Biochemist: The target is a RelE family toxin from an Enterobacterales toxin-antitoxin system.

Target sequence: MKKGLPEEINGWRIYAHPCFQEAYDALVEQVEALRIKDPEGYRKKAATKLLAVVHKVIEEGITSDPSSPMYRQGKTLGNTNKDWSRAKFGNARYRLFFRYHSAAKIIVLAWMNDSEALREYGSKTDSYKVFEKMLHRGRPPKEWNQLLQEAALESL

Starting minibinder: LVGERPRQEGIAFARRLIAAVAAQIRRNQAAGLEDSPGTRMLYFLLMELYLYLSSLKRGVSEETHRKILAAMRQILRDAREIVRAFERSGGRQ

Structure prediction before any mutation:
């Protein structure tokens, strides 16, 4: 299991695809560096608050009802990617893209944008365009079985 | 490195704390306190517990293991204060 992420919440099994895990690990690294520098003050830093919000989004939001209409993005990722869901957070500057399988009670966290993407392209249009390009390249894959296989293998 | 039994005991302790903190977050949400300072602190504690769990799973030195257990005991005390404040307020924090 990759570091820092929950394994099961509310009866949902949680997997992190390498694309999500890479973004998550980068944020963790930033927070750990802040903690080492200032153990008493790091909780006040933006990166630390952002990481705490990521956990809140997973724990409170997605795993309560991943099928909620609030996570539907429609055609924003193009006509062939309607099955992808996303959760907005951090004053709507960040998106966490995920898929789920209700019968199996599985959620796969696939990607979230980072501060570099925000700096270069902005928060709304750019994160969708970045993820659409990633899907076009097949990383993460669009197909559920392949997506889950890559996420589950990474967890070993 | 710390031995296998203390390592597994630390992992079990972290998992119990995670479950307790997550449960209190849900109680706070049900009481309309999702944006309260207490709930925000619980999310910080939850984040920290997951990072410690990861370290414990990888295996660490005996010194680092002791430091992690001490930090988790402090997290437990902090979480208990939030629980007590929630209970005293009848669900208003």
């Amino acid at each position: 299991m990759k570091k820092g992420l929950p394994e099961e919440i509310n009866g949902w099994r949680i997997y992190a695809h390498p694309c999500f895990q890479e973004a998550y690990d980068a944020l963790v690294e930033q927070v750990e560096a802040l903690r080492i520098k200032d153990p008493e003050g790091y909780r006040k830093k933006a990166a630390t608050k952002l990481l705490a919000v990521v956990h809140k989004v997973i724990e409170e939001g997605i795993t309560s009802d991943p099928s909620s209409p609030m996570y539907r993005q429609g055609k924003t990722l193009g006509n062939t990617n309607k099955d992808w869901s996303r959760a907005k957070f951090g004053n709507a500057r960040y998106r966490l893209f995920f898929r789920y399988h209700s019968a199996a009670k599985i959620i796969v966290l696939a990607w979230m944008n980072d501060s570099e993407a925000l700096r270069e392209y902005g928060s709304k249009t750019d994160s969708y365009k970045v993820f659409e390009k990633m899907l076009h390249r097949g990383r993460p894959p669009k197909e559920w079985n392949q997506l889950l296989q890559e996420a589950a293998l990474e967890s070993l | 490195l710390v031995g296998e039994r203390p390592r597994q005991e630390g992992i079990a302790f972290a998992r119990r704390l995670i479950a307790a903190v997550a449960a209190q977050i849900r109680r706070n949400q049900a009481a309309g306190l999702e944006d309260s300072p207490g709930t925000r602190m619980l999310y910080f504690l939850l984040m920290e517990l997951y990072l410690y769990l990861s370290s414990l799973k990888r295996g660490v030195s005996e010194e680092t293991h002791r430091k992690i257990l001490a930090a988790m005991r402090q997290i437990l005390r902090d979480a208990r204060e939030i629980v007590r404040a929630f209970e005293r307020s009848g669900g208003r924090q």

Every structure and binding effect discussed here is a prediction, not a measurement.

How would binding shift if the binder took on L46→A?

Structural biologist: It would likely weaken. L46, on the binder's second helix, rests against the target's E59, and with alanine there is no reliable model of the complex. A methyl group is probably too short to fill that space.

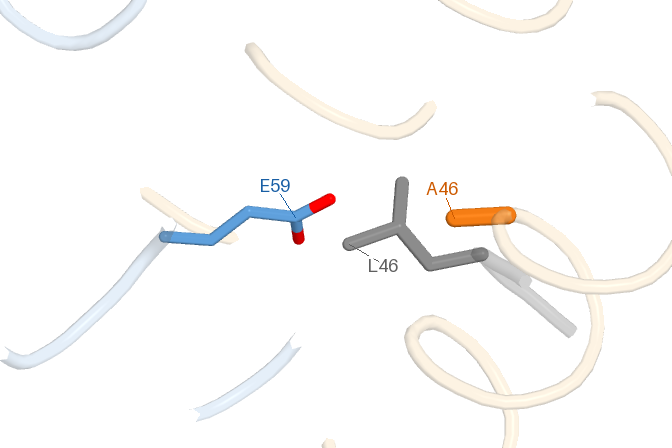
L46→A near target E59, with the old side chain gray, the new one orange and the target blue. Dashes in these pictures mark polar contacts in a single prediction; the text counts only contacts that most of the models share.

Biochemist: Would the M47→I candidate be preferred over the running best, still the starting design?

Structural biologist: No, the starting design is predicted to bind better. M47 nestles against the target's L51, A52 and H55, whereas the isoleucine candidate cannot be placed with confidence. The patch may need methionine's flexible reach, which a shorter, branched side chain lacks.

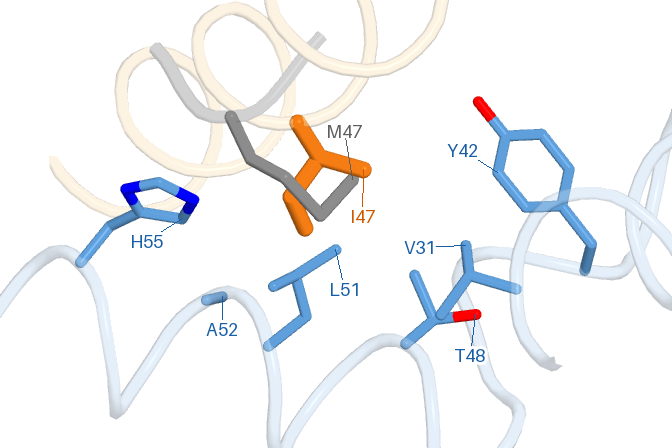
M47→I among target residues including L51, A52 and H55.

Biochemist: Is it true that L51→R in the binder would leave binding unaffected?

Structural biologist: No, predicted binding drops. This leucine makes a hydrophobic contact with the target's V28, and arginine leaves the docking uncertain. Putting a charge against a nonpolar surface is probably costly.

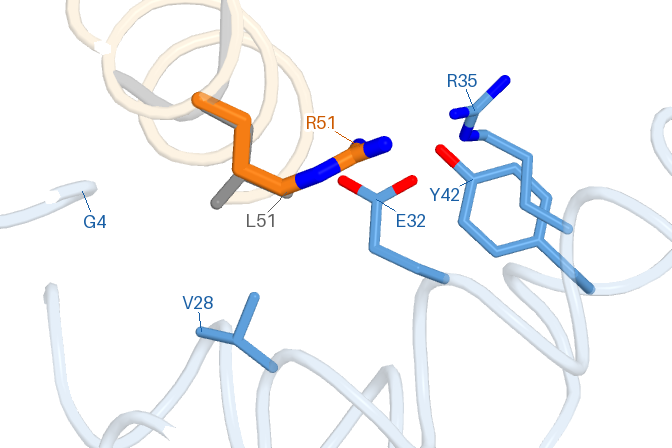
L51→R, overlaid on the earlier pose, near target V28, E32 and R35.

Biochemist: Does the Y50→Q candidate bind more tightly than the running best?

Structural biologist: No, modelled binding is weaker. Y50 lies against the target's G4, L5 and P6 in a loop and H55 in a helix. Glutamine yields no trustworthy arrangement, perhaps because it lacks a broad ring to span those surfaces.

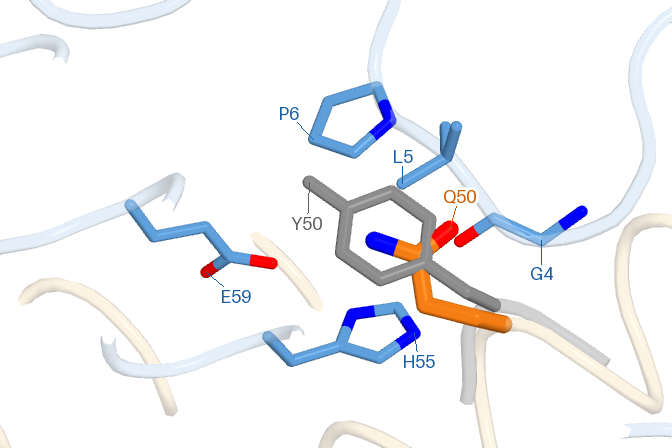
Y50→Q beside target G4, L5, P6 and H55.

Biochemist: Suppose someone swaps in R26→A. Is that an upgrade?

Structural biologist: No, a predicted downgrade. R26, on the binder's first helix, only grazes the target's N10, yet the alanine candidate has no dependable placement. So faint a contact doesn't explain the loss.

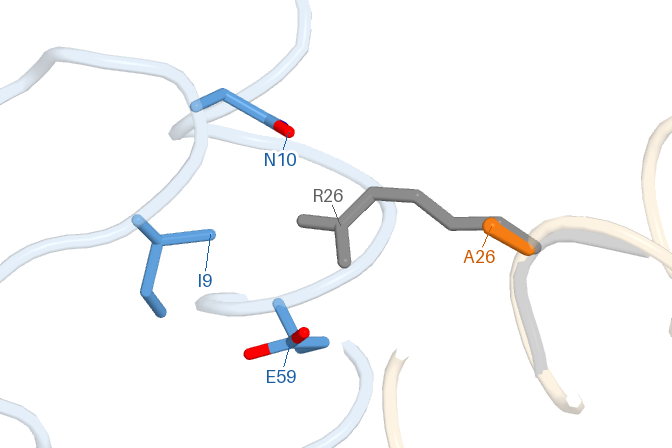
R26→A, overlaid on the earlier pose, near target I9, N10 and E59.

Biochemist: Tell me how L51→Y in the binder alters the interaction.

Structural biologist: The computed interaction is diminished, and the bound geometry becomes unclear. Tyrosine and arginine are both larger and more polar than leucine, so the spot beside the target's V28 seems to suit a modest nonpolar side chain.

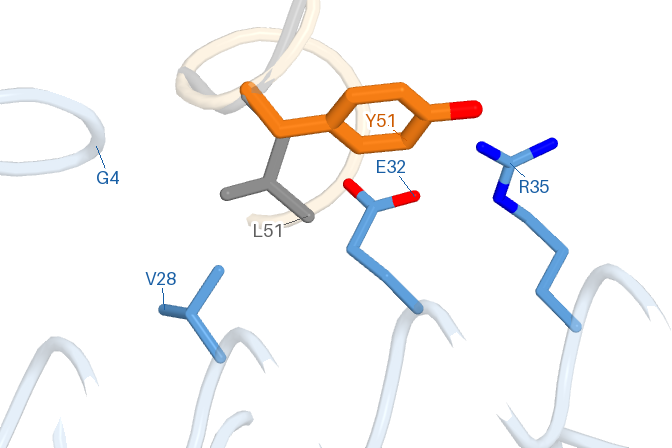
L51→Y, overlaid on the earlier pose, near target V28, E32 and R35.

Biochemist: How would binding shift if the binder took on Y43→R?

Structural biologist: It is predicted to strengthen greatly. Y43, on the second helix, leans on the target's K56 and E60 and hydrogen-bonds to E60. Arginine keeps that packing and forms a salt bridge with E60, so charge pairing probably drives the gain. The binder's Y52 also comes to rest against the target's R35. This candidate becomes the running best.

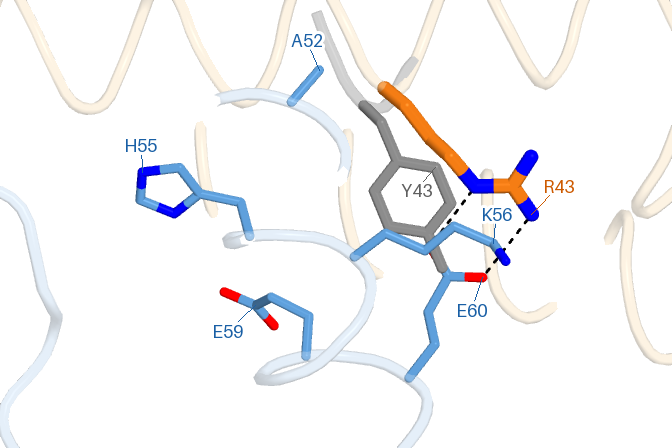
Y43→R beside target K56, E59 and E60.

Biochemist: Would adding E48→P give a candidate preferred over that one?

Structural biologist: No, the running best is expected to bind far better. E48 touches and hydrogen-bonds to the target's Y42 and forms a salt bridge with the target's R43. With proline, no convincing complex emerges. It cannot supply those polar interactions and may also distort the second helix.

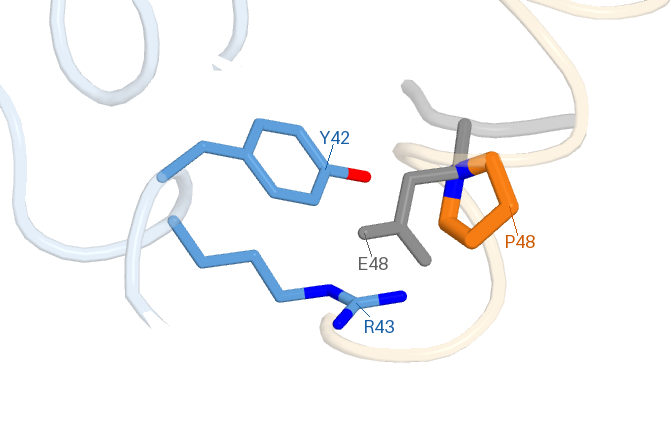
E48→P beside target Y42 and R43.

Biochemist: Is it true that F44→I would leave binding unaffected?

Structural biologist: No, predicted binding rises sharply. F44 contacts the target's R43, T48, K49 and A52, while isoleucine keeps only R43. That target arginine gains a salt bridge with D78 on the binder's third helix but loses contact with the binder's M41, and the binder's Y52 leaves the target's R35. A smaller hydrophobic side chain may let the helices seat better, though the contacts don't fully explain so large a gain. I44 is carried forward.

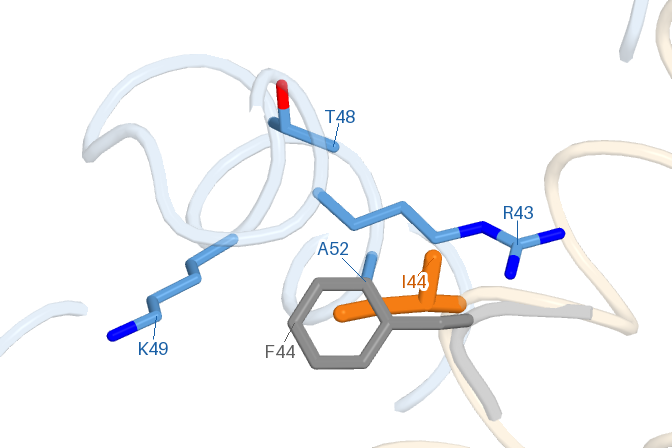
F44→I among target R43, T48, K49 and A52.

Biochemist: Does the E48→G candidate bind more tightly than this new running best?

Structural biologist: No, computed binding is far weaker, with no well-defined docking. Glycine has no side chain to reach the target's Y42 and R43. That echoes proline and suggests the glutamate matters, although both replacements can also destabilize a helix.

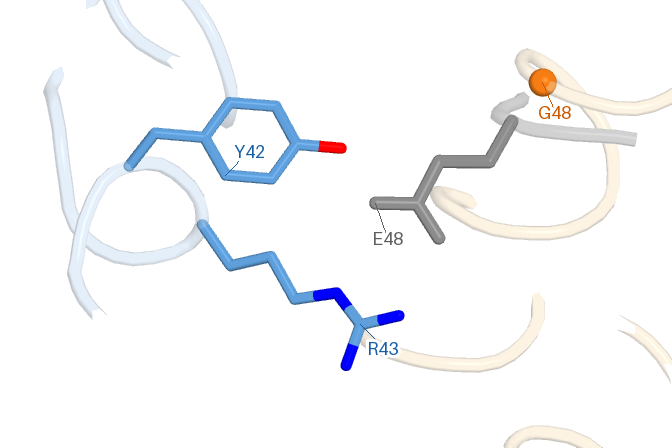
E48→G, overlaid on the earlier pose, beside target Y42 and R43.

Biochemist: Suppose R26→M goes in. Would that be an upgrade?

Structural biologist: No, a large predicted downgrade. R26 has no lasting target contact here, while methionine meets the target's E60 and the binder shifts. Its L46 leaves the target's E59, and its L51 trades the target's V28 for V31. Despite a new salt bridge from binder E48 to target R35, the rearrangement seems to cost more than it earns.

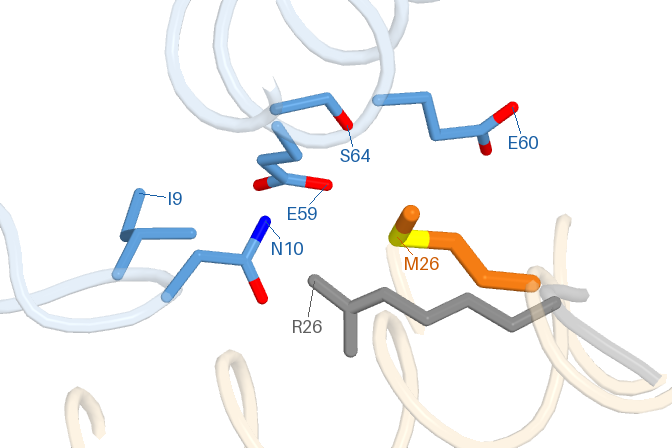
R26→M near target N10, E59 and E60.

Biochemist: How does L46→R alter the interaction?

Structural biologist: The modelled interaction is enhanced. Leucine simply rests on the target's E59, whereas arginine lies along E59 and E60 and forms salt bridges with them. The binder's E34 also pairs with the target's K56, though like charges draw closer nearby and some contacts go, including the bridge from binder R15 to target E7. Given the alanine result, length plus positive charge seems to suit this acidic patch. R46 joins the running best.

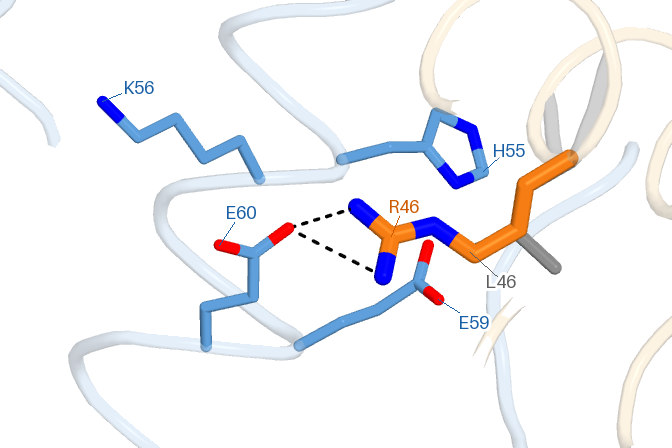
L46→R beside target K56, E59 and E60.

Biochemist: How would binding shift with R77→A?

Structural biologist: It is predicted to stay about the same. Neither residue at this third-helix position makes a persistent contact with the target, so the running best stands.

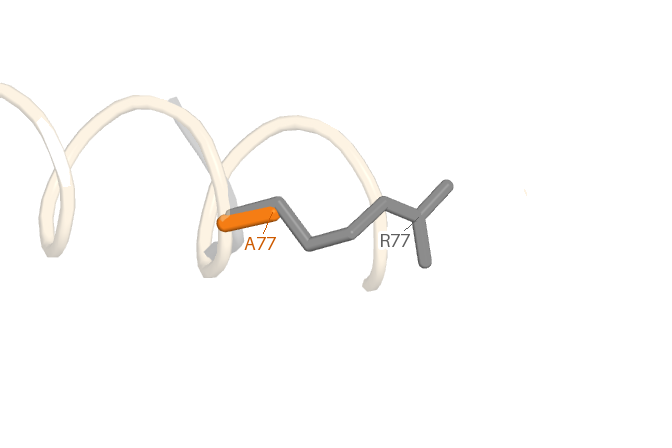
R77→A, with no target residue close enough to draw.

Biochemist: Would the K67→A candidate be preferred?

Structural biologist: No, neither design is expected to bind better. K67 is also on the third helix, and neither it nor alanine steadily engages the target. The lysine stays.

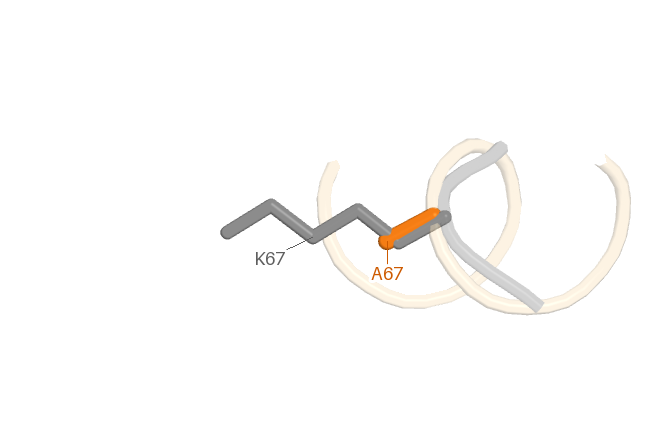
K67→A, with no target residue near enough to show.

Biochemist: Is it true that I44→E would leave binding unaffected?

Structural biologist: No, predicted binding drops steeply. In the running best, I44 sits against the target's R43 and A52, but glutamate merely brushes that arginine. The binder moves, separating its M47 from the target's H55 and its E34 from the target's K56, and new contacts elsewhere don't appear to compensate. Despite the neighboring positive charge, this position seems to need nonpolar packing.

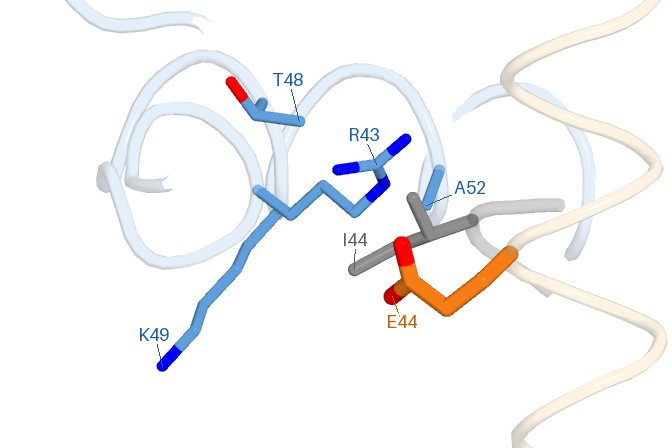
I44→E among target R43, T48, K49 and A52.

Biochemist: Does the R77→E candidate bind more tightly than the running best?

Structural biologist: No, computed binding is essentially unchanged. Glutamate, like arginine, finds no regular partner on the target, which fits the alanine result. The replacement is not kept.

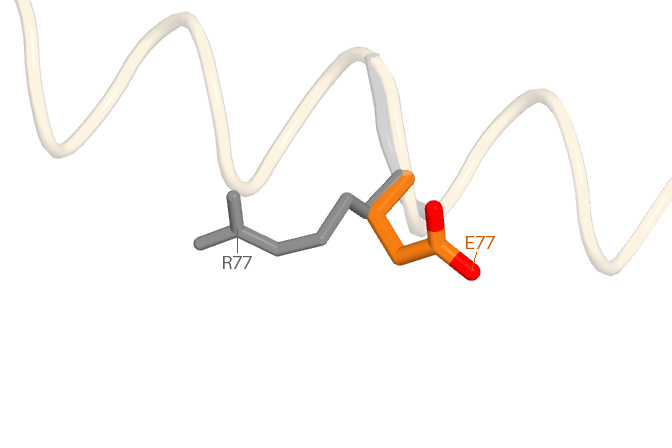
R77→E, with no target residue within drawing range.

Biochemist: Suppose someone swaps in Y50→R. Is that an upgrade?

Structural biologist: No, a predicted downgrade. Y50 now covers the target's G4, P6, H55 and E59, and arginine retains only P6. The binder shifts, and its R46 stops lying against the target's E59 and E60. As with glutamine, a flexible polar chain seems a poor substitute for the ring.

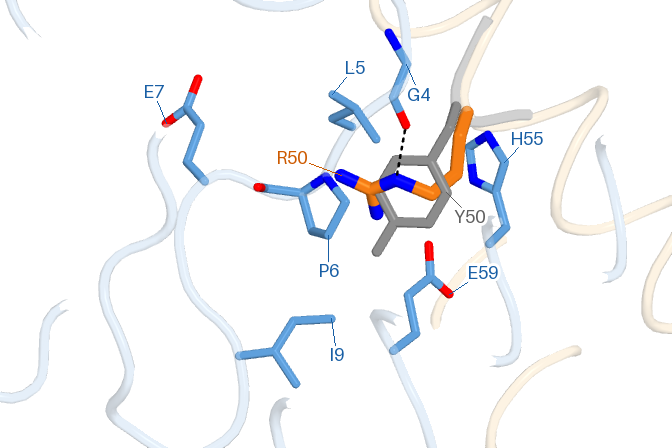
Y50→R near target G4, P6, H55 and E59.

Biochemist: Tell me how K57→E alters the interaction.

Structural biologist: It leaves predicted binding about the same. K57 forms a salt bridge with the target's E7, and glutamate instead puts a like charge nearby. The contacts alone would suggest a penalty, but water may screen this pair. K57 stays.

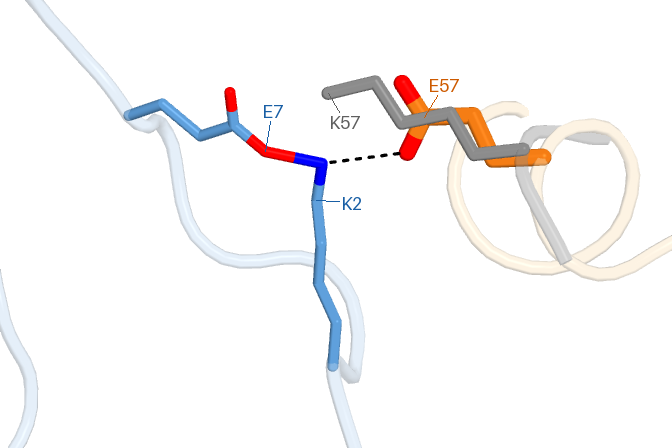
K57→E near target K2 and E7.

Biochemist: Which design comes out best overall?

Structural biologist: The one carrying Y43→R, F44→I and L46→R, which is predicted to bind far better than the start.

Final sequence: LVGERPRQEGIAFARRLIAAVAAQIRRNQAAGLEDSPGTRMLRILRMELYLYLSSLKRGVSEETHRKILAAMRQILRDAREIVRAFERSGGRQ

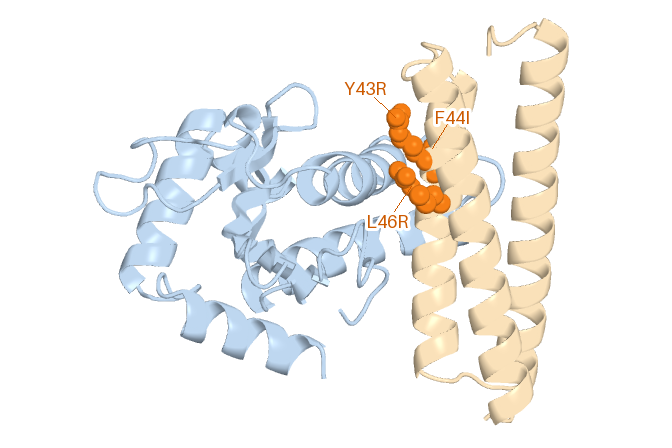
The final complex, with the target pale blue, the binder pale orange and the side chains that differ from the start as orange spheres.

Biochemist: So what does this target want from a binder?

Structural biologist: The predictions favor a second helix that matches each patch it crosses. Arginines at binder positions 43 and 46 suit the target's acidic E59 and E60 patch, and glutamate at 48 suits the target's Y42 and R43. For packing, they favor compact, nonpolar isoleucine at 44, flexible methionine at 47, a tyrosine ring at 50 and leucine at 51.

They argue against a negative charge at binder position 44, shortening 46, isoleucine at 47, helix breakers at 48, flexible polar chains at 50 and larger, more polar residues at 51. They also favor keeping the binder's R26, although it hardly meets the target. Positions 57, 67 and 77 tolerate the replacements tried, so even a visible salt bridge, like the one at 57, need not add to predicted affinity.